Side-chain changes in a nanobody against an HPt domain-containing protein

The target, an HPt domain-containing protein: MVDISREQRMQAIIVKARRMFLQDALEREAVLRADMVLWNRQQLSNQQIGEHMYLYVHTLKGVAQTVGCDQVHQLSEAADSYSILHQNDWTEEVIQELRQYLDQLHIELQRELGHAEAL

The starting nanobody: EVQLVESGGGLVQPGRSLTLSCAASGFTVSNNFVGWYRQAPGKQRELVALIVSRYGVSADSVKGRFTISRDNAKNSIYLQMNSLRPEDTALYYCAKVRIGSGDPKTFKVDYWGQGTQVTVSS

Predicted starting complex, target first:
């Protein structure tokens, strides 16, 4: 008789939860990207989009380490620190720098999700 | 100081339902893996359900019968147990769990609660 080990059963649960996190992170990024379009049209202020970007990366930082997505954690931690440094003056330059972090995060989230869905 | 306090255990008849609660302090449940383990007599602890953010997963052995949920305002998680069977008899623990860095196969329990007994008997 072949029995699935207790460790393998517990690992499967954690892998499923990690996959769900990654899917939600990409969905929330898409919402943030829509906000960036509104910002480009001057329908959101620098303050509004800066706070939305900050909240997104801060939330990723908080969970990514817990779920074992190390590169997502490193990128979100860097973006979080950058946001904190500049949050009293959300200039267009600061927002464009955060956009570059989001572009890098997108690539890593897609890579991690590709691995998670192959399981 | 991290604390996990379980409640809601008891004696129930087969086929009935029970809701377990776990009140957490010293960390935020929404940003962490938190879950329910159980230990049946003579067996090792096994993960029954896990939640991170809004994402809850139950083990295959209880899939469709047990549902994990959370309440962020109360910093608490819950286990809804339906269609209880005698084999669900166990000491149920709330636990804070993390995945080892870079490898989802290496999880660790950071903190355990003291447990709440569930007994399913005629």
């Amino acid at each position: 008789m072949v029995d699935i080990s207790r460790e393998q059963r517990m690992q499967a649960i954690i892998v499923k939860a990690r996959r769900m996190f990654l899917q939600d992170a990409l969905e929330r990024e898409a919402v943030l990207r829509a906000d960036m379009v509104l910002w480009n049209r001057q329908q959101l202020s620098n303050q509004q989009i800066g706070e939305h970007m900050y909240l997104y990366v801060h939330t990723l930082k908080g969970v990514a380490q817990t779920v074992g997505c190390d590169q997502v954690h490193q990128l979100s931690e860097a973006a979080d620190s950058y946001s904190i440094l500049h949050q009293n003056d959300w200039t267009e330059e600061v927002i464009q720098e955060l956009r570059q972090y989001l572009d890098q995060l997108h690539i890593e989230l897609q890579r991690e999700l590709g691995h998670a869905e192959a399981l | 100081e991290v604390q996990l306090v379980e409640s809601g255990g008891g004696l129930v008849q087969p086929g009935r339902s029970l809701t377990l609660s776990c009140a957490a302090s010293g960390f935020t449940v929404s940003n962490n893996f938190v879950g329910w383990y159980r230990q049946a007599p003579g067996k090792q602890r096994e993960l029954v359900a896990l939640i991170v953010s809004r994402y809850g997963v139950s083990a295959d052995s209880v899939k469709g019968r047990f549902t994990i949920s959370r309440d962020n305002a109360k910093n608490s998680i819950y286990l809804q147990m339906n269609s209880l069977r005698p084999e669900d008899t166990a000491l149920y623990y709330c636990a804070k769990v993390r995945i080892g860095s870079g490898d989802p196969k290496t999880f660790k329990v950071d903190y355990w609660g003291q447990g709440t007994q569930v007994t399913v008997s005629s």

The site was largely helical, with a nonpolar patch (target Met10, Ile13, Ile14, Ala17 and Val67) bordered by charged residues such as Lys16, Arg18, Asp24 and Asp70. Numbering is sequential along each chain, with no antibody scheme. All structures and outcomes were computed, not measured in the lab. Each mutant was made from the best binder so far, called the reference, and compared with it.

The first mutant changed Phe33 to Arg in CDR1 and Arg54 to Leu in CDR2. Phe33 had rested on target Ala17, Thr66 and Val67, while Arg54 formed a salt bridge with target Asp24. When the pair was modeled, the complex was greatly destabilized, and no reliable pose emerged. Either burying a charge or losing the bridge could have been responsible.

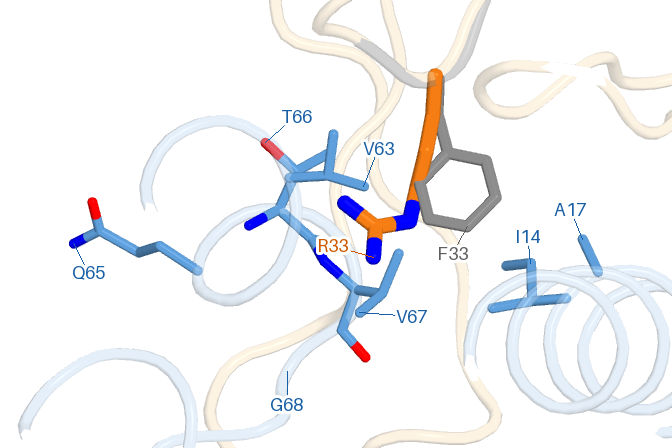
Phe33 to Arg, laid onto the reference pose, with the old side chain gray, the new one orange, and target residues including Ala17, Thr66 and Val67 blue. The close-ups each come from a single predicted structure, whose polar contacts are dashed; the description keeps to bonds found in a majority of the models.

In CDR3, Ile99 to Leu and Phe107 to Ile altered two residues touching target Ile14, the first also reaching Val67 and the second Met10. Predicted binding went down. The pose was too uncertain to show why.

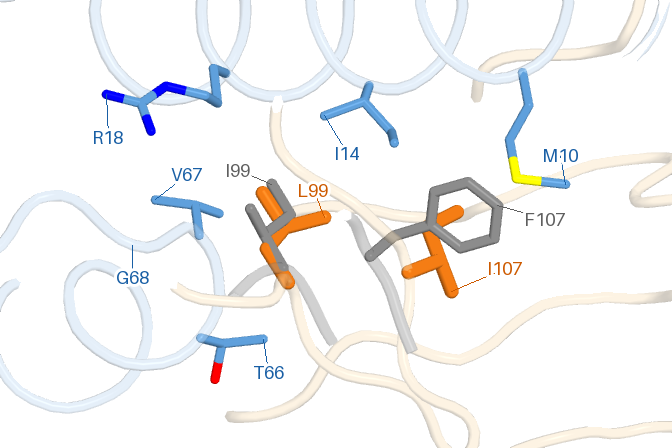
Ile99 to Leu and Phe107 to Ile, near target Met10, Ile14 and Val67.

Leu50 to Trp enlarged a side chain lying against target Ile13 and Ile14. This mutant was expected to bind more weakly than the reference. It could not be placed with confidence, perhaps because the indole was too bulky.

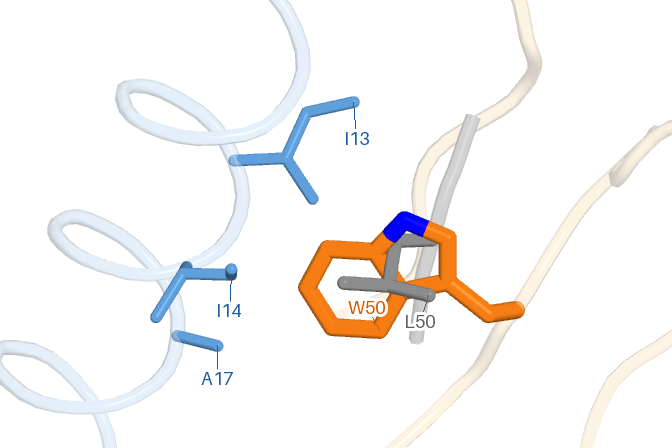
Leu50 to Trp, beside target Ile13, Ile14 and Ala17.

Asn31 to Tyr, at a position grazing target Gly62, Val63 and Thr66, was paired with Arg54 to Tyr, at the bridge to target Asp24. The model indicated a much weaker interface, with no dependable pose. Loss of the salt bridge was again a suspect.

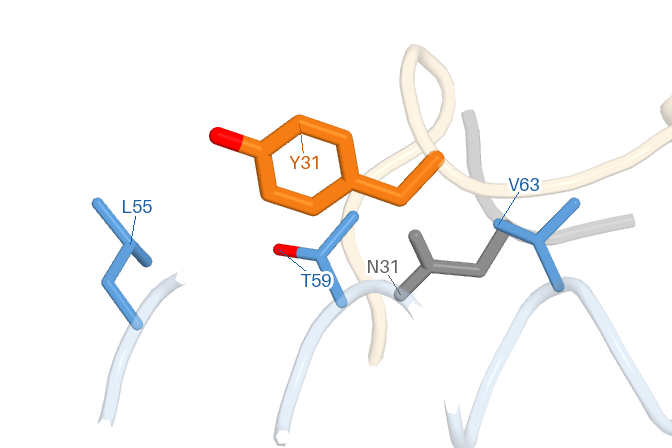
Asn31 to Tyr, with target Leu55, Thr59 and Val63.

Val57 to Ile added one carbon to a residue nestled among target Ile13, Lys16 and Ala17. The modeled complex was destabilized and its geometry became uncertain, suggesting little spare room there.

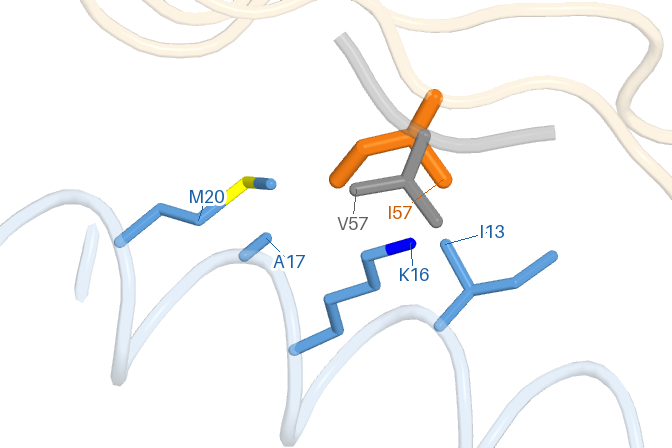
Val57 to Ile, among target Ile13, Lys16, Ala17 and Met20.

Next came Asp103 to Tyr and Phe107 to Tyr. Asp103 had no consistent partner, and Phe107 covered target Met10 and Ile14. Predicted binding rose, and this became the reference. Tyr103 hydrogen-bonded to target Glu112 and His115 and leaned on the histidine, while Tyr107 kept the Ile14 contact. Replacing an idle carboxylate near a glutamate plausibly helped, though neither change was tested alone.

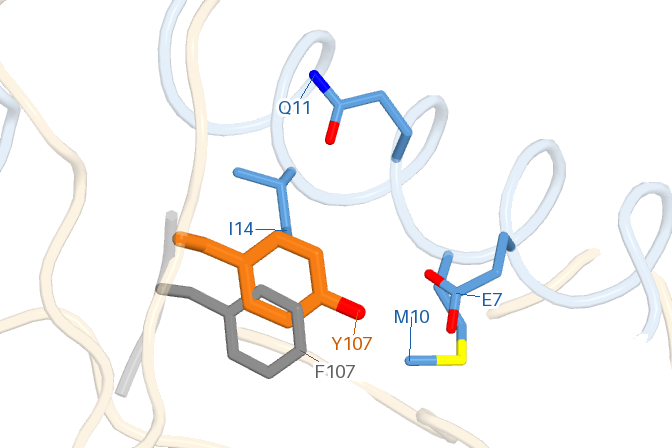
Phe107 to Tyr, with target Glu7, Met10, Gln11 and Ile14.

Ser101 to Asn replaced a hydrogen-bond partner of target Asp70, and Tyr107 to Trp enlarged the ring on target Ile14. Computed binding was on par with the reference, which was retained. Asn101 stayed against Asp70 without the bond, and Trp107 spread over target Glu7, Met10, Gln11 and Ile14. A loss and a gain may have canceled.

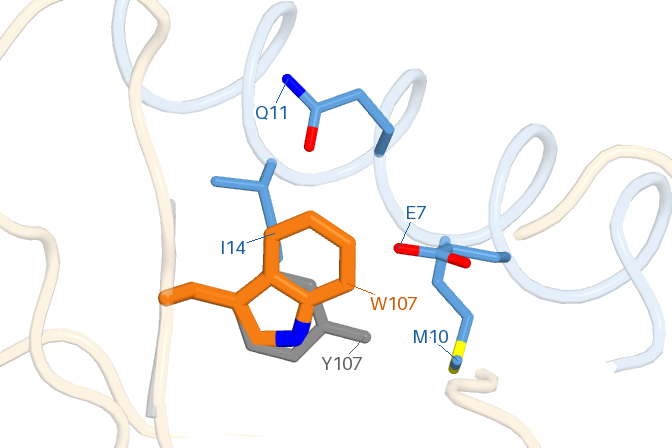
Tyr107 to Trp, with target Glu7, Met10, Gln11 and Ile14.

Lys105 to Pro replaced a residue that hydrogen-bonded to target Gln11 and Gly68 and lay against target Arg18. The model indicated a stronger interface, and the change was carried forward. Pro105 settled on target Gln11, Ile14 and Val15. It probably relieved repulsion between two positive charges, and its ring may have stiffened the loop.

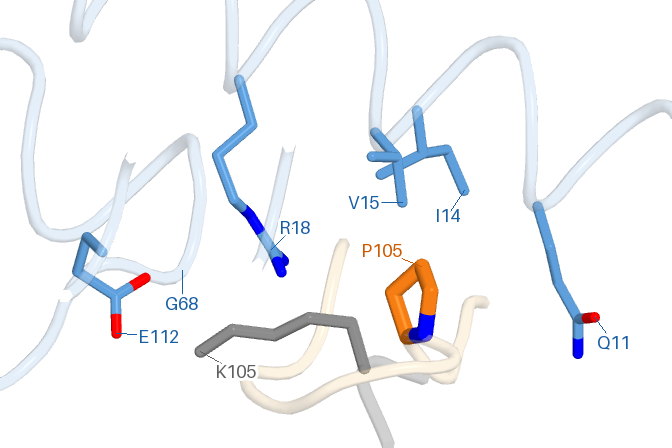
Lys105 to Pro, near target Gln11, Ile14, Val15 and Arg18.

Arg54 to His was combined with Gly100 to Val. Arg54 bridged to target Asp24, close to Arg28, and the Gly100 backbone hydrogen-bonded to target Arg18. When these were modeled, the complex was strongly destabilized. His54 only brushed Asp24, and Val100 made no lasting contact, so the loss of two polar links was the likely cost.

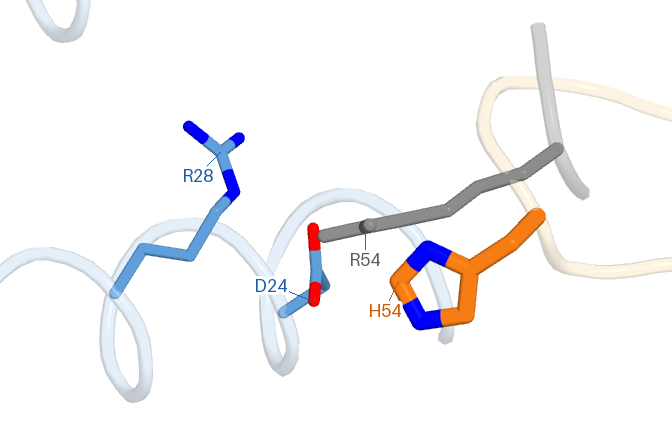
Arg54 to His, with target Asp24 and Arg28.

Phe33 to Met and Tyr55 to Asn removed two rings, one on target Ala17, Thr66 and Val67, the other on target Met20, Phe21 and Asp24. Predicted binding was flat, and the reference stood. Met33 made only glancing contact, while Asn55 kept just Met20 and lost the tyrosine's hydrogen bond to Asp24. The contacts did not explain this tolerance.

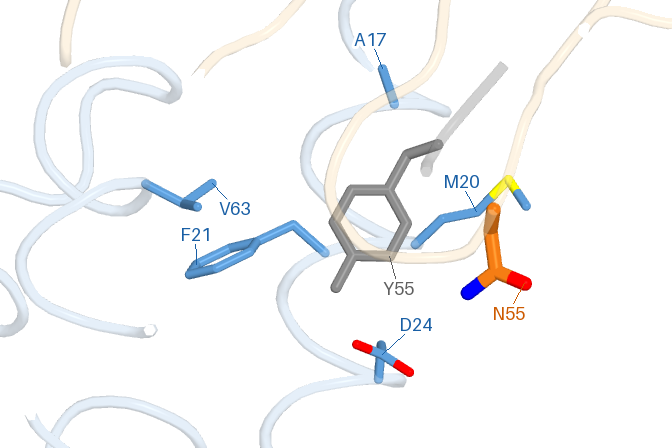
Tyr55 to Asn, near target Met20, Phe21 and Asp24.

Tyr55 to Val removed that same tyrosine, while Ala59 to Phe enlarged a residue that scarcely reached target Ile13. Expected binding was weaker than that of the reference. Phe59 met target Arg9 and Ile13, but Val55 had no steady partner, and binder Leu47 and Leu50 came off Ile13. The new ring may have displaced useful packing.

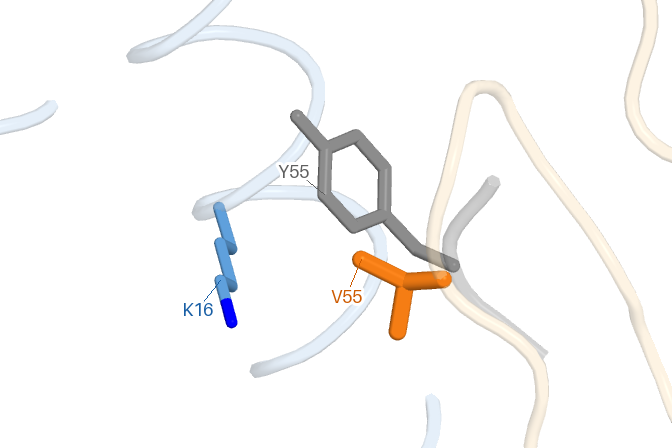
Tyr55 to Val near target Lys16, with the old binder laid onto the new pose.

Ser53 to Ile and Tyr107 to Ile followed. The serine had touched target Val63, and the tyrosine by now met target Met10 and Ile14 and hydrogen-bonded to Glu7. The model indicated a far weaker interface and gave no trustworthy pose. Crowding at position 53 was one possible cause, but the changes were not separated.

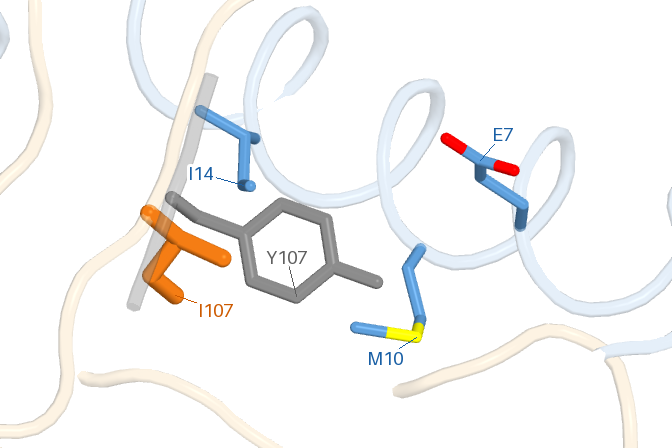
Tyr107 to Ile, with target Glu7, Met10 and Ile14.

Phe33 to Tyr added a hydroxyl to the ring on target Ala17, Thr66 and Val67, and Ser101 to His altered the partner of target Asp70. The modeled complex was essentially unaffected, and neither change was kept. Tyr33 hydrogen-bonded to the Val67 backbone, and His101 preserved the Asp70 bond. The added bond may only have repaid the cost of shedding water.

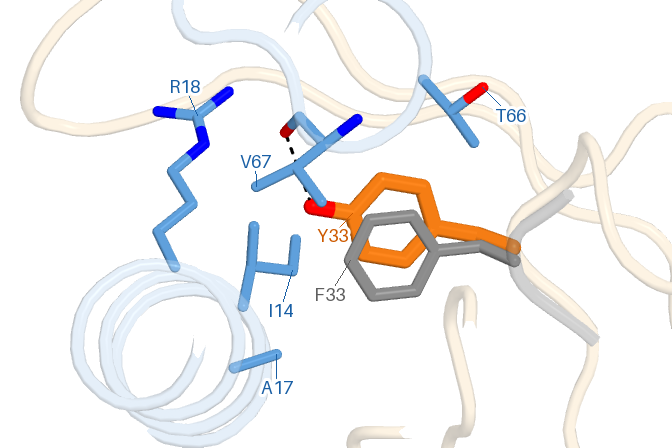
Phe33 to Tyr, near target Ile14, Ala17, Thr66 and Val67.

Phe33 to Ala, on its own, took that ring away from target Ala17, Thr66 and Val67. Predicted binding went up, giving a new reference. Ala33 hardly reached Thr66, but binder Leu50 gained contact with target Ile14, and binder Ile99 with Val67. The ring had probably been holding its neighbors off the surface.

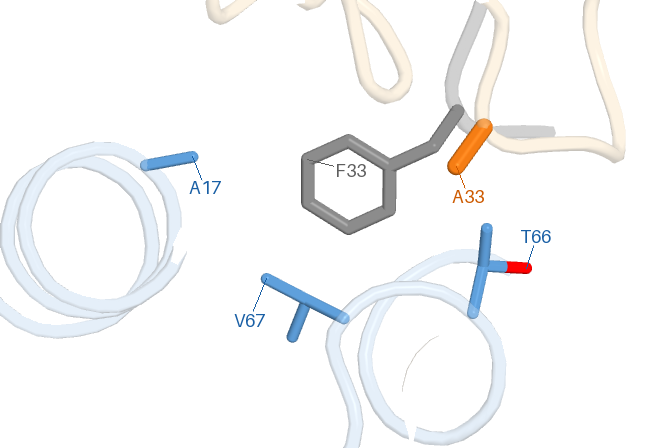
Phe33 to Ala, with target Ala17, Thr66 and Val67.

Ala33 to Tyr put a ring back beside target Thr66, and Ile99 to Leu reshaped the residue on target Ile14 and Val67. This mutant's computed binding was far weaker. Leu99 kept both partners and Tyr33 bonded to the backbone of target Arg18, but binder Val52 and Ser53 lost their packing. Renewed bulk may have lifted CDR2 away, although Leu99 had also appeared in an earlier losing pair.

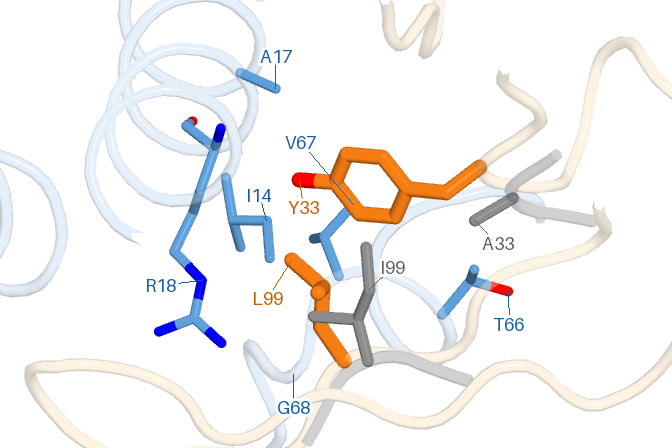
Ile99 to Leu and Ala33 to Tyr, near target Ile14, Arg18, Thr66 and Val67.

Gly102 to Tyr added a side chain where the binder backbone hydrogen-bonded to target Arg18. The model indicated a weaker interface. The bond survived, but the ring found no partner and binder Leu50 lost target Ile14. The loop may depend on glycine's flexibility.

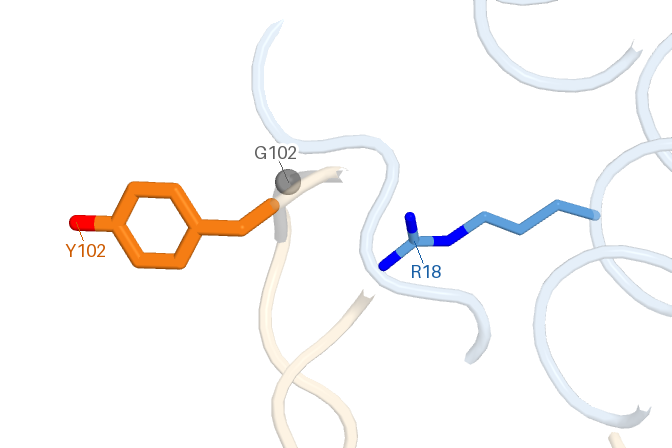
Gly102 to Tyr, beside target Arg18.

Leu50 to Asp and Ala59 to Ser changed a residue seated on target Ile13 and Ile14 and another just skimming Ile13. When they were modeled, the complex was severely destabilized, with no credible pose. A carboxylate against two nonpolar side chains was the likelier cause.

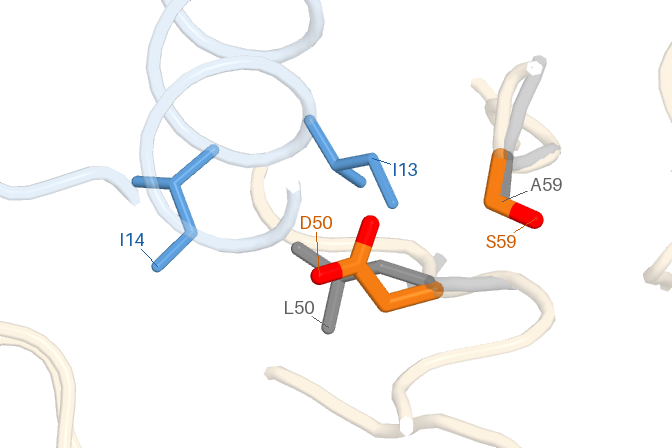
Leu50 to Asp and Ala59 to Ser, laid onto the reference pose beside target Ile13 and Ile14.

Val57 to Thr was paired with Tyr107 to Ile. The valine sat among target Ile13, Lys16 and Ala17, and the tyrosine on target Met10 and Ile14. Predicted binding rose, and both changes were kept. Thr57 hydrogen-bonded to the Ile13 backbone while still touching Lys16 and Ala17, Ile107 held both nonpolar contacts, and binder Glu46 gained a salt bridge to target Arg9. Threonine plausibly fitted because it offers a hydroxyl at valine's size, though the credit cannot be divided. Ile107 had appeared in two losing pairs, so its companions or the surrounding sequence probably mattered there.

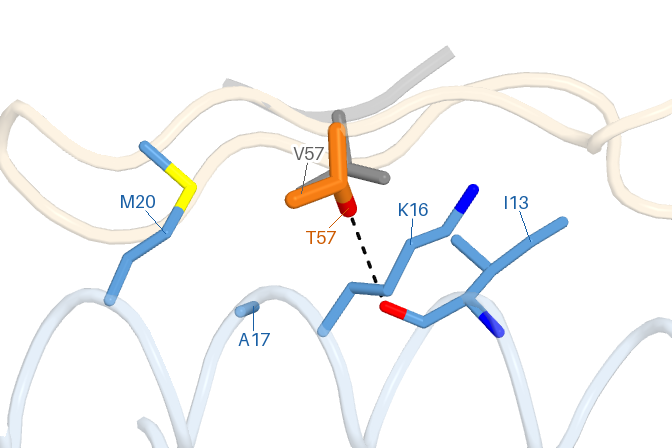
Val57 to Thr, among target Ile13, Lys16, Ala17 and Met20.

That mutant was the best overall, with a confidently modeled interface and predicted binding far better than at the start. It carried Phe33 to Ala, Val57 to Thr, Asp103 to Tyr, Lys105 to Pro and Phe107 to Ile.

Its sequence: EVQLVESGGGLVQPGRSLTLSCAASGFTVSNNAVGWYRQAPGKQRELVALIVSRYGTSADSVKGRFTISRDNAKNSIYLQMNSLRPEDTALYYCAKVRIGSGYPPTIKVDYWGQGTQVTVSS

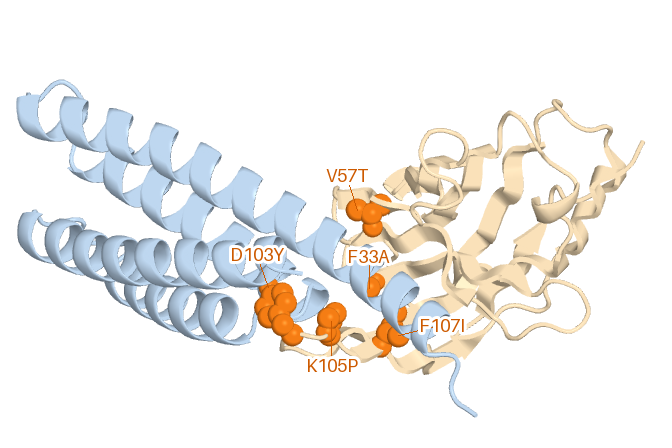
The final complex, with the target pale blue, the binder pale orange and side chains that differ from the start as orange spheres.

Against this target, the predictions favored moderately sized nonpolar side chains over the central patch, supplied by binder Leu47, Leu50, Val52, Ile99, Pro105 and Ile107. They favored a small residue at position 33, and proline over lysine at 105, near target Arg18. Around the patch, the best binder made polar links: Arg54 and Tyr55 to target Asp24, Thr57 to the target Ile13 backbone, Ser101 to target Asp70, and Tyr103 to target Glu112. Glycines at 100 and 102 offered their backbones to Arg18.

The predictions disfavored extra bulk at binder positions 50, 57 and 102. Every mutant that gave up Arg54 or put a charge on the nonpolar patch fared far worse, although each carried a second change. Overall, they favored side chains that let their neighbors sit close to the target over those that simply made more contact themselves.